# A nanobody against the MSP domain of VAPA

The target was the MSP domain of human vesicle-associated membrane protein-associated protein A (VAPA). The site combined strands, a short helical stretch and neighbouring loops.

Target sequence: ILVLDPPTDLKFKGPFTDVVTTNLKLRNPSDRKVCFKVKTTAPRRYCVRPNSGIIDPGSTVTVSVMLQPFDYDPNEKSKHKFMVQTIFAPPNTSDMEAVWKEAKPDELMDSKLRCVFE

Starting nanobody: EVQLVESGGGVVQPGGSLRLSCAASGFTISDYWMYWYRQAAGIERELIASIGRRGKLYYVDSVKGRFTISRDNSENTMYLQMNSLRAEDTGLYYCTALDIRDLGYYGIDFRRYWGQGTLVTVSS

Backbone model:
């Protein structure tokens, strides 16, 4: 549903002595509102802001993905992954939590990204 | 209430030394990532040194060998020993602490605390 920038890899540039932030832009190319959630396999390592929301037709939202400091080993590859899960916003949407609870599996679209430490 | 109070700044000649202190209250400094940042006029704050929760040290190249970061857990205080000072070291020096909060289902959040800064002026 959404066009992601970057499309497949979230890159974090060291040194990893303080918080490292990379941005993920979510563009809604459709003529309908899109609800999104950002999920990760490593929730204890990342602060994601915003981690959910609605994107108006033709609009872009920037998601800040912030990696906590850690003892980086350049010989170890990251296994961390992110997923942007989306659904078109139903008519008269007033409770986004209800939208996600009531979503059918075939209404959901997923976009996956891998984390790269440089 | 969390507070960080820097002290020890002043005017010093090139080649001189200063020791900065960062007294912390409201938290235990050994539980946090601790940093010294500096800000020269007209530039963004820059990281110059850090000490991690397990004591791992980091220095930017421009201060490596001249500056030493340390902490005294019994006084809950972090230090920056600055030797061989140069004119380019002039600026407002901040200590900062990074608190990492686990929100469980919602991931983590960061809280960062800053001191008010202490001015270091290196001039002849």
């Amino acid at each position: 549903i959404l066009v992601l920038d970057p499309p497949t890899d979230l890159k974090f540039k060291g040194p990893f002595t303080d918080v490292v932030t990379t941005n993920l832009k979510l563009r809604n190319p459709s003529d309908r509102k899109v609800c999104f959630k950002v999920k990760t396999t490593a929730p204890r390592r990342y602060c994601v802001r915003p981690n959910s929301g609605i994107i108006d037709p033709g609009s872009t939202v920037t998601v800040s993905v912030m990696l906590q400091p850690f003892d980086y080993d350049p010989n170890e590859k990251s296994k961390h992954k992110f997923m942007v899960q989306t659904i078109f916003a139903p008519p008269n949407t007033s409770d986004m939590e209800a939208v996600w609870k009531e979503a059918k599996p075939d209404e959901l679209m997923d976009s996956k990204l891998r984390c790269v430490f440089e | 209430e969390v507070q960080l109070v820097e002290s020890g700044g002043g005017v010093v000649q090139p080649g001189g030394s200063l020791r900065l202190s960062c007294a912390a209250s409201g938290f235990t400094i050994s539980d946090y990532w601790m940093y010294w940042y500096r800000q020269a006029a007209g530039i963004e704050r820059e990281l110059i040194a850090s000490i991690g929760r397990r004591g791992k040290l980091y220095y930017v190249d421009s201060v490596k060998g001249r500056f030493t970061i340390s902490r005294d857990n019994s006084e809950n205080t972090m230090y920056l020993q600055m030797n061989s000072l140069r004119a380019e070291d002039t600026g407002l020096y901040y200590c900062t602490a990074l608190d990492i909060r686990d929100l469980g289902y919602y991931g983590i959040d960061f809280r960062r605390y800053w001191g008010q800064g202490t001015l270091v002026t290196v001039s002849s």

Residues are numbered sequentially along each chain, not by an antibody scheme. Every structure and outcome here was predicted by computer, not measured.

## Around target P69 and the Y46 strand

The first variant was W33Y+G52S+I108V+D109E. Binder W33 rested on target P69, G52 had no stable partner, and D109 formed a salt bridge with target R49. Binder I108 lay against target R44, R45, Y46, C47 and Q68, sharing a backbone hydrogen bond with Y46.

The variant was superior by the score and became the working design. Binder Y33 still met target P69, S52 stayed free, and E109 only grazed target R49. The smaller V108 kept the backbone bond but lost target R45 and Q68. These contacts did not explain the gain.

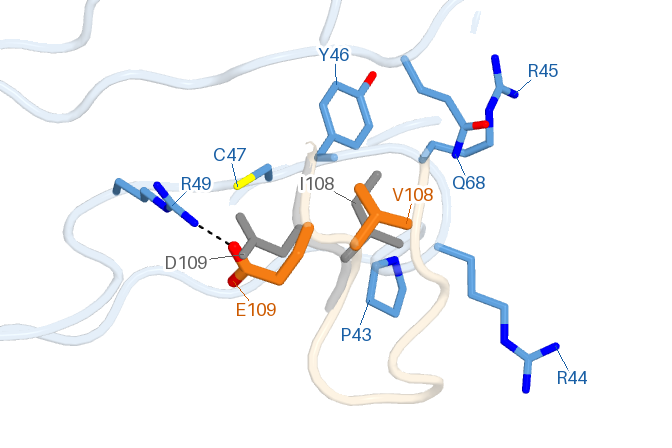
I108V and D109E near target R44, Y46, C47 and R49, with old side chains gray, new ones orange and target residues blue. Here and below, any dashes link polar atoms that lie close in one sampled model; the description keeps to bonds found in a majority of the models.

## The charged contacts at target D71 and R44

K56Y+D102A replaced two salt-bridging residues: K56 in CDR2 paired with target D71, and D102 in CDR3 with target R44. By the score, this variant was inferior and was dropped.

Binder Y56 leaned on target D71, while A102 had no lasting contact. Binder L103 gained target P43 and R44, and Y105 a backbone hydrogen bond to target N51. However, binder Y35 lost its hydrogen bond to target D18, and F110 left target C47 and M66. Lost charge pairing may have contributed, but the two mutations could not be separated.

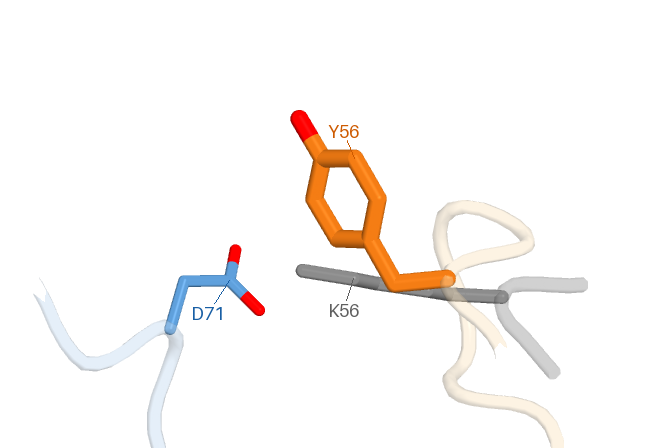
K56Y beside target D71.

## CDR3 from target V19 to P43

Next came S50H+L98R+G104Q+F110V. Binder S50 brushed target T17, and G104 brushed target P43 and R44. Binder L98 sat on target V19 and P69, while F110 covered target V19, C47, M66 and Q68.

The result was far inferior by the score, and the complex could not be modelled reliably. Adding a charge and removing a large ring at a mostly nonpolar patch were plausible causes.

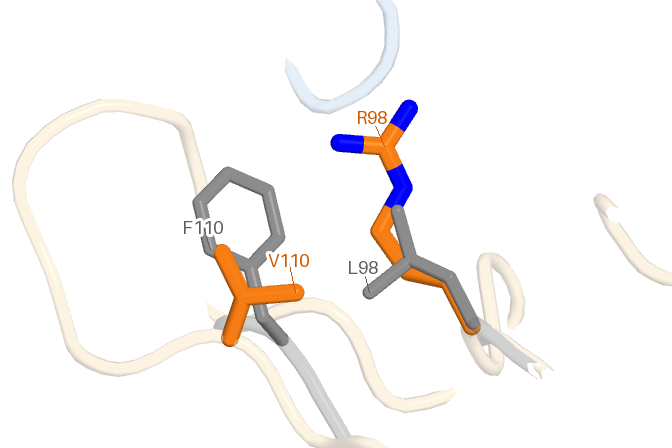
F110V and L98R, with the old binder laid onto the new pose.

Y105G removed a CDR3 side chain that only skimmed target P43. It proved superior by the score and was carried forward. Binder G105 was just as marginal a contact, so the interface offered no explanation. Glycine allows backbone angles that other residues disfavor, which perhaps eased the loop into place.

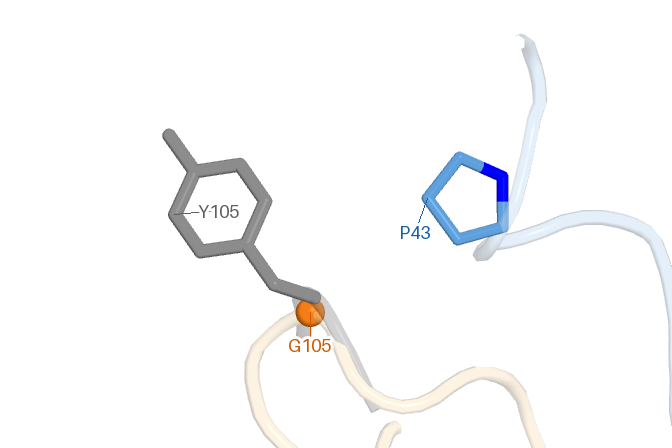
Y105G beside target P43.

## CDR1 and CDR2 against the target loops

In S30R+K56R, the original S30 had no regular partner, and K56 paired with target D71. The variant was level with the working design by the score and was not kept. Binder R30 remained free, R56 held the salt bridge while lying against target D71, and I100 gained target P69. Either positive side chain apparently served at position 56.

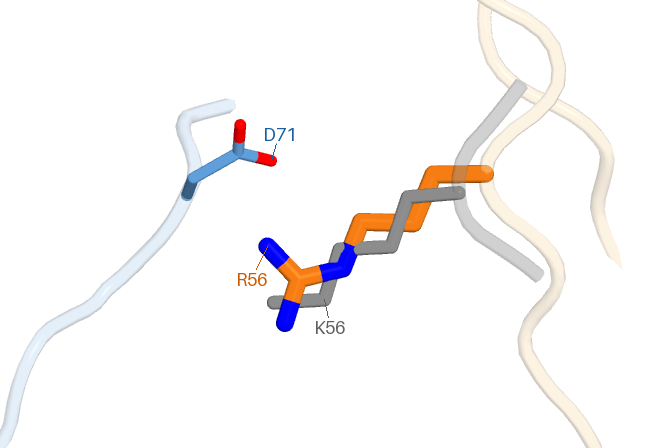
K56R beside target D71.

K56Y+E109D changed the same lysine along with the glutamate that grazed target R49. This pair was far inferior by the score. Binder Y56 touched target D71 without a salt bridge, and D109 only brushed target C47. Binder I100 gained target P69, but D102 lost its bridge to target R44.

Both variants containing K56Y had now fallen behind, suggesting that a neutral ring was a poor substitute for a positive charge facing aspartate. A cost from E109D also remained possible.

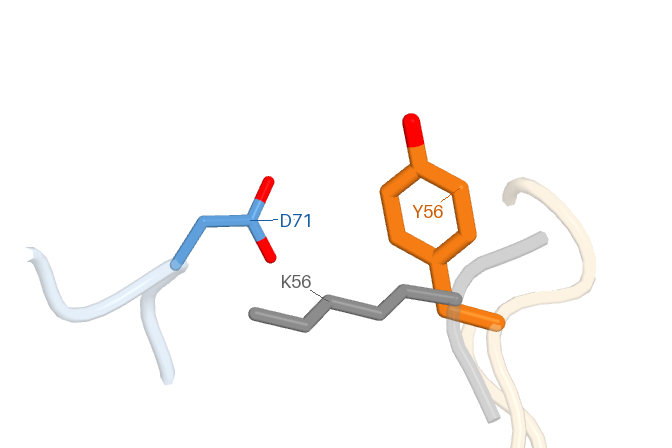
K56Y and target D71.

Y35T+K56R combined arginine opposite target D71 with a CDR1 mutation. Binder Y35 had lain against target T17 and D18, hydrogen bonding to D18 and to the backbone of T17. By the score the variant was far inferior, and it yielded no trustworthy binding geometry. Since K56R had been tolerated earlier, Y35T was the likelier cause: threonine has a hydroxyl but lacks tyrosine's reach and broad ring.

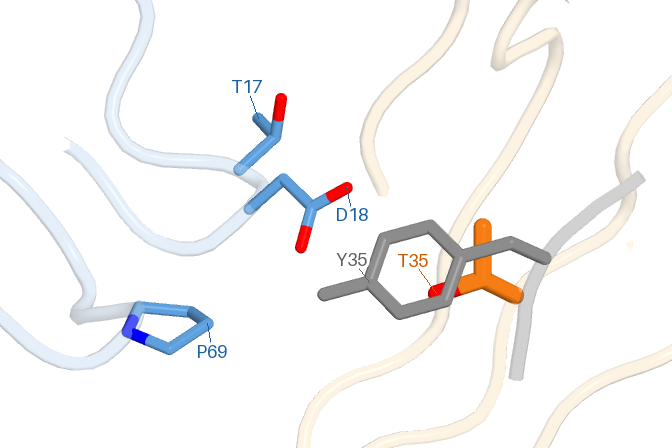
Y35T with target T17, D18 and P69.

## CDR3 along the helix and strands

L103R altered a binder residue with no persistent target contact. The variant was comparable by the score and was not adopted. R103 found no partner either, which probably explained why the added charge mattered little.

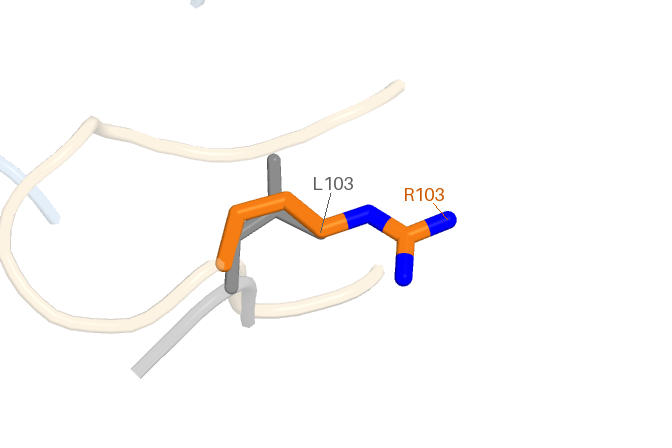
L103R, with no target residue near enough to draw.

Y33F+F110L changed the binder tyrosine on target P69 and the phenylalanine spanning target V19, C47, M66 and Q68. It was inferior by the score.

Binder F33 retained target P69, which I100 also reached. L110 kept target V19, C47 and M66 and added a backbone hydrogen bond to target R49, but lost Q68. The bridge from binder D102 to target R44 also disappeared. Leucine may have covered the patch less fully than a ring, although the missing hydroxyl at position 33 could have mattered too.

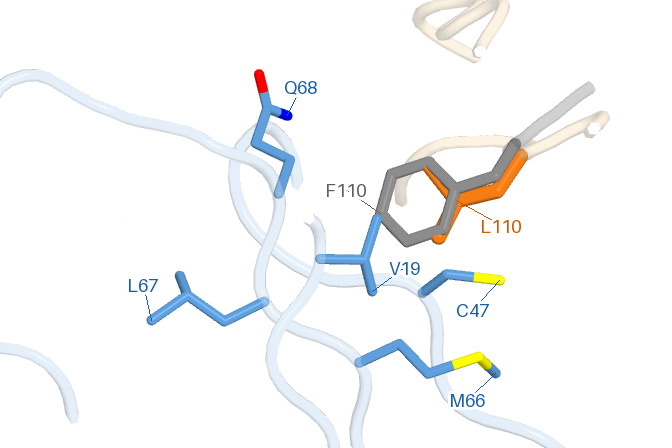
F110L with target V19, C47, M66 and Q68.

Y33F+G107P+V108I+F110A revisited both aromatic positions. It also changed binder G107, lightly touching target P43 and Y46, and V108, which lay on target R44, Y46 and C47 and bonded to the Y46 backbone.

This combination was far inferior by the score, and its placement on the target was uncertain. Alanine probably left the nonpolar patch uncovered, and proline may have distorted the adjacent backbone pairing.

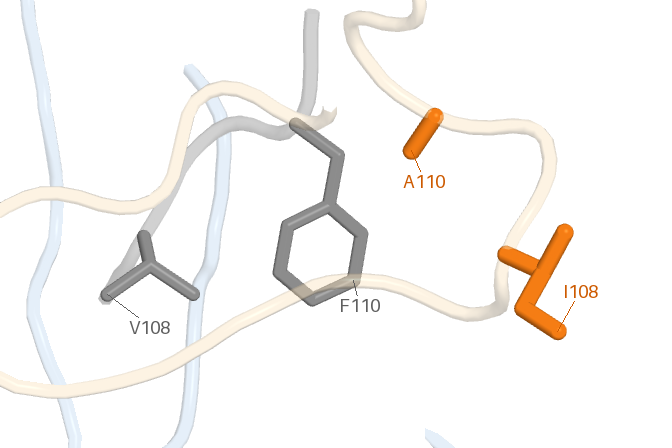
V108I and F110A, with the old binder superimposed on the new pose.

D102Y replaced the aspartate paired with target R44. By the score, the two designs were about equal, so the working design stood. Binder Y102 lay against target P43 and R44, and V108 gained a backbone hydrogen bond with target P43, while Y35 lost its packing against target T17. The salt bridge seemed dispensable, at least when other contacts replaced it.

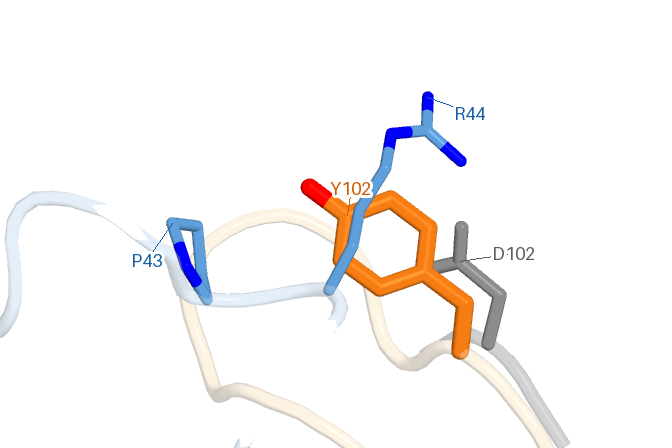
D102Y beside target P43 and R44.

L98M+G107I+V108L+F110I altered both binder residues covering target V19, namely L98 and F110, together with G107 near target P43 and V108 on the target's Y46 strand. The variant was far inferior by the score, with no dependable model of the complex. All the replacements were hydrophobic, suggesting that this surface required a particular shape as well as nonpolar chemistry. No single mutation could be blamed.

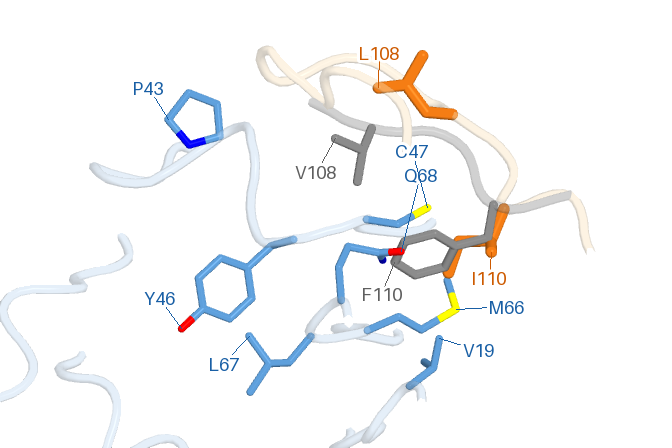
F110I and V108L with target V19, Y46, C47, M66 and Q68.

D102A+V108I changed the aspartate bridging to target R44 and the valine on target R44, Y46 and C47. The pair was superior by the score and became the working design.

Binder A102 had no stable contact, while the restored I108 regained target R45 and Q68 and kept its backbone bond. Binder Y106 now rested on target P43 and hydrogen bonded to the backbone of target T40. Broader CDR3 packing plausibly outweighed the lost bridge. Neither mutation earned sole credit, especially as the reverse change, I108V, had been part of an earlier gain.

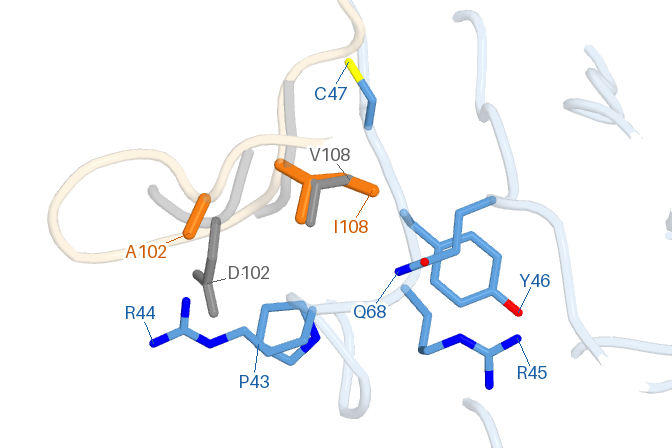
V108I and D102A with target P43, R44, R45, Y46, C47 and Q68.

## CDR2 at target P15 and T17

Y58T shortened a binder side chain lying across target P15 and T17. It was roughly even with the working design by the score and was not retained. T58 kept only target T17. Hydrogen bonds from binder Y35 to target D18 and from binder I108 to target Y46 also vanished. The contacts did not explain why these losses cost so little.

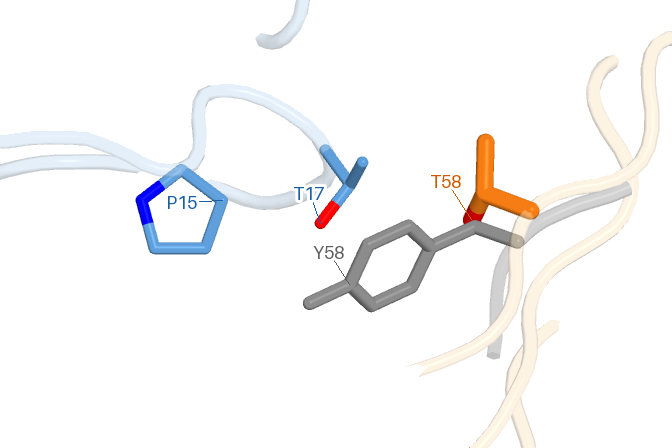
Y58T beside target P15 and T17.

## The whole interface

The best design carried W33Y+G52S+D102A+Y105G+D109E, with position 108 back at isoleucine. It was far superior to the start by the score, and its interface was predicted with moderate confidence.

Final nanobody: EVQLVESGGGVVQPGGSLRLSCAASGFTISDYYMYWYRQAAGIERELIASISRRGKLYYVDSVKGRFTISRDNSENTMYLQMNSLRAEDTGLYYCTALDIRALGGYGIEFRRYWGQGTLVTVSS

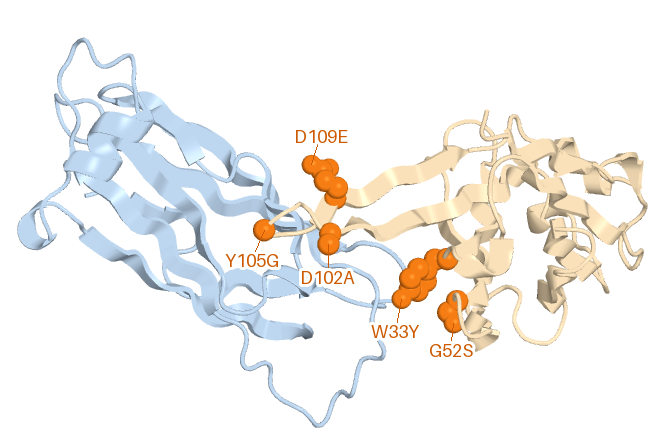
The final complex, with the target pale blue, the binder pale orange and side chains that differ from the start as orange spheres.

The predictions favored a hydrophobic CDR3 core: phenylalanine at binder position 110 over target V19, C47, M66 and Q68, leucine at 98 on target V19 and P69, and isoleucine or valine at 108 along the target's Y46 strand. Binder Y33, I100 and Y106 extended the packing to target P69, Q68 and P43, respectively, and glycine was preferred to tyrosine at 105.

Around that core, they favored binder Y35 at target T17 and D18, and lysine or arginine at 56 facing target D71. Binder Y37 and R112 also engaged target D18 but were never varied, while binder positions 30, 58, 102 and 103 tolerated change. Although the evidence came from combined mutations, the predictions argued against shrinking binder Y35 or F110, removing the positive charge at 56, adding a charge at 98, or replacing G107 with a rigid or bulky residue.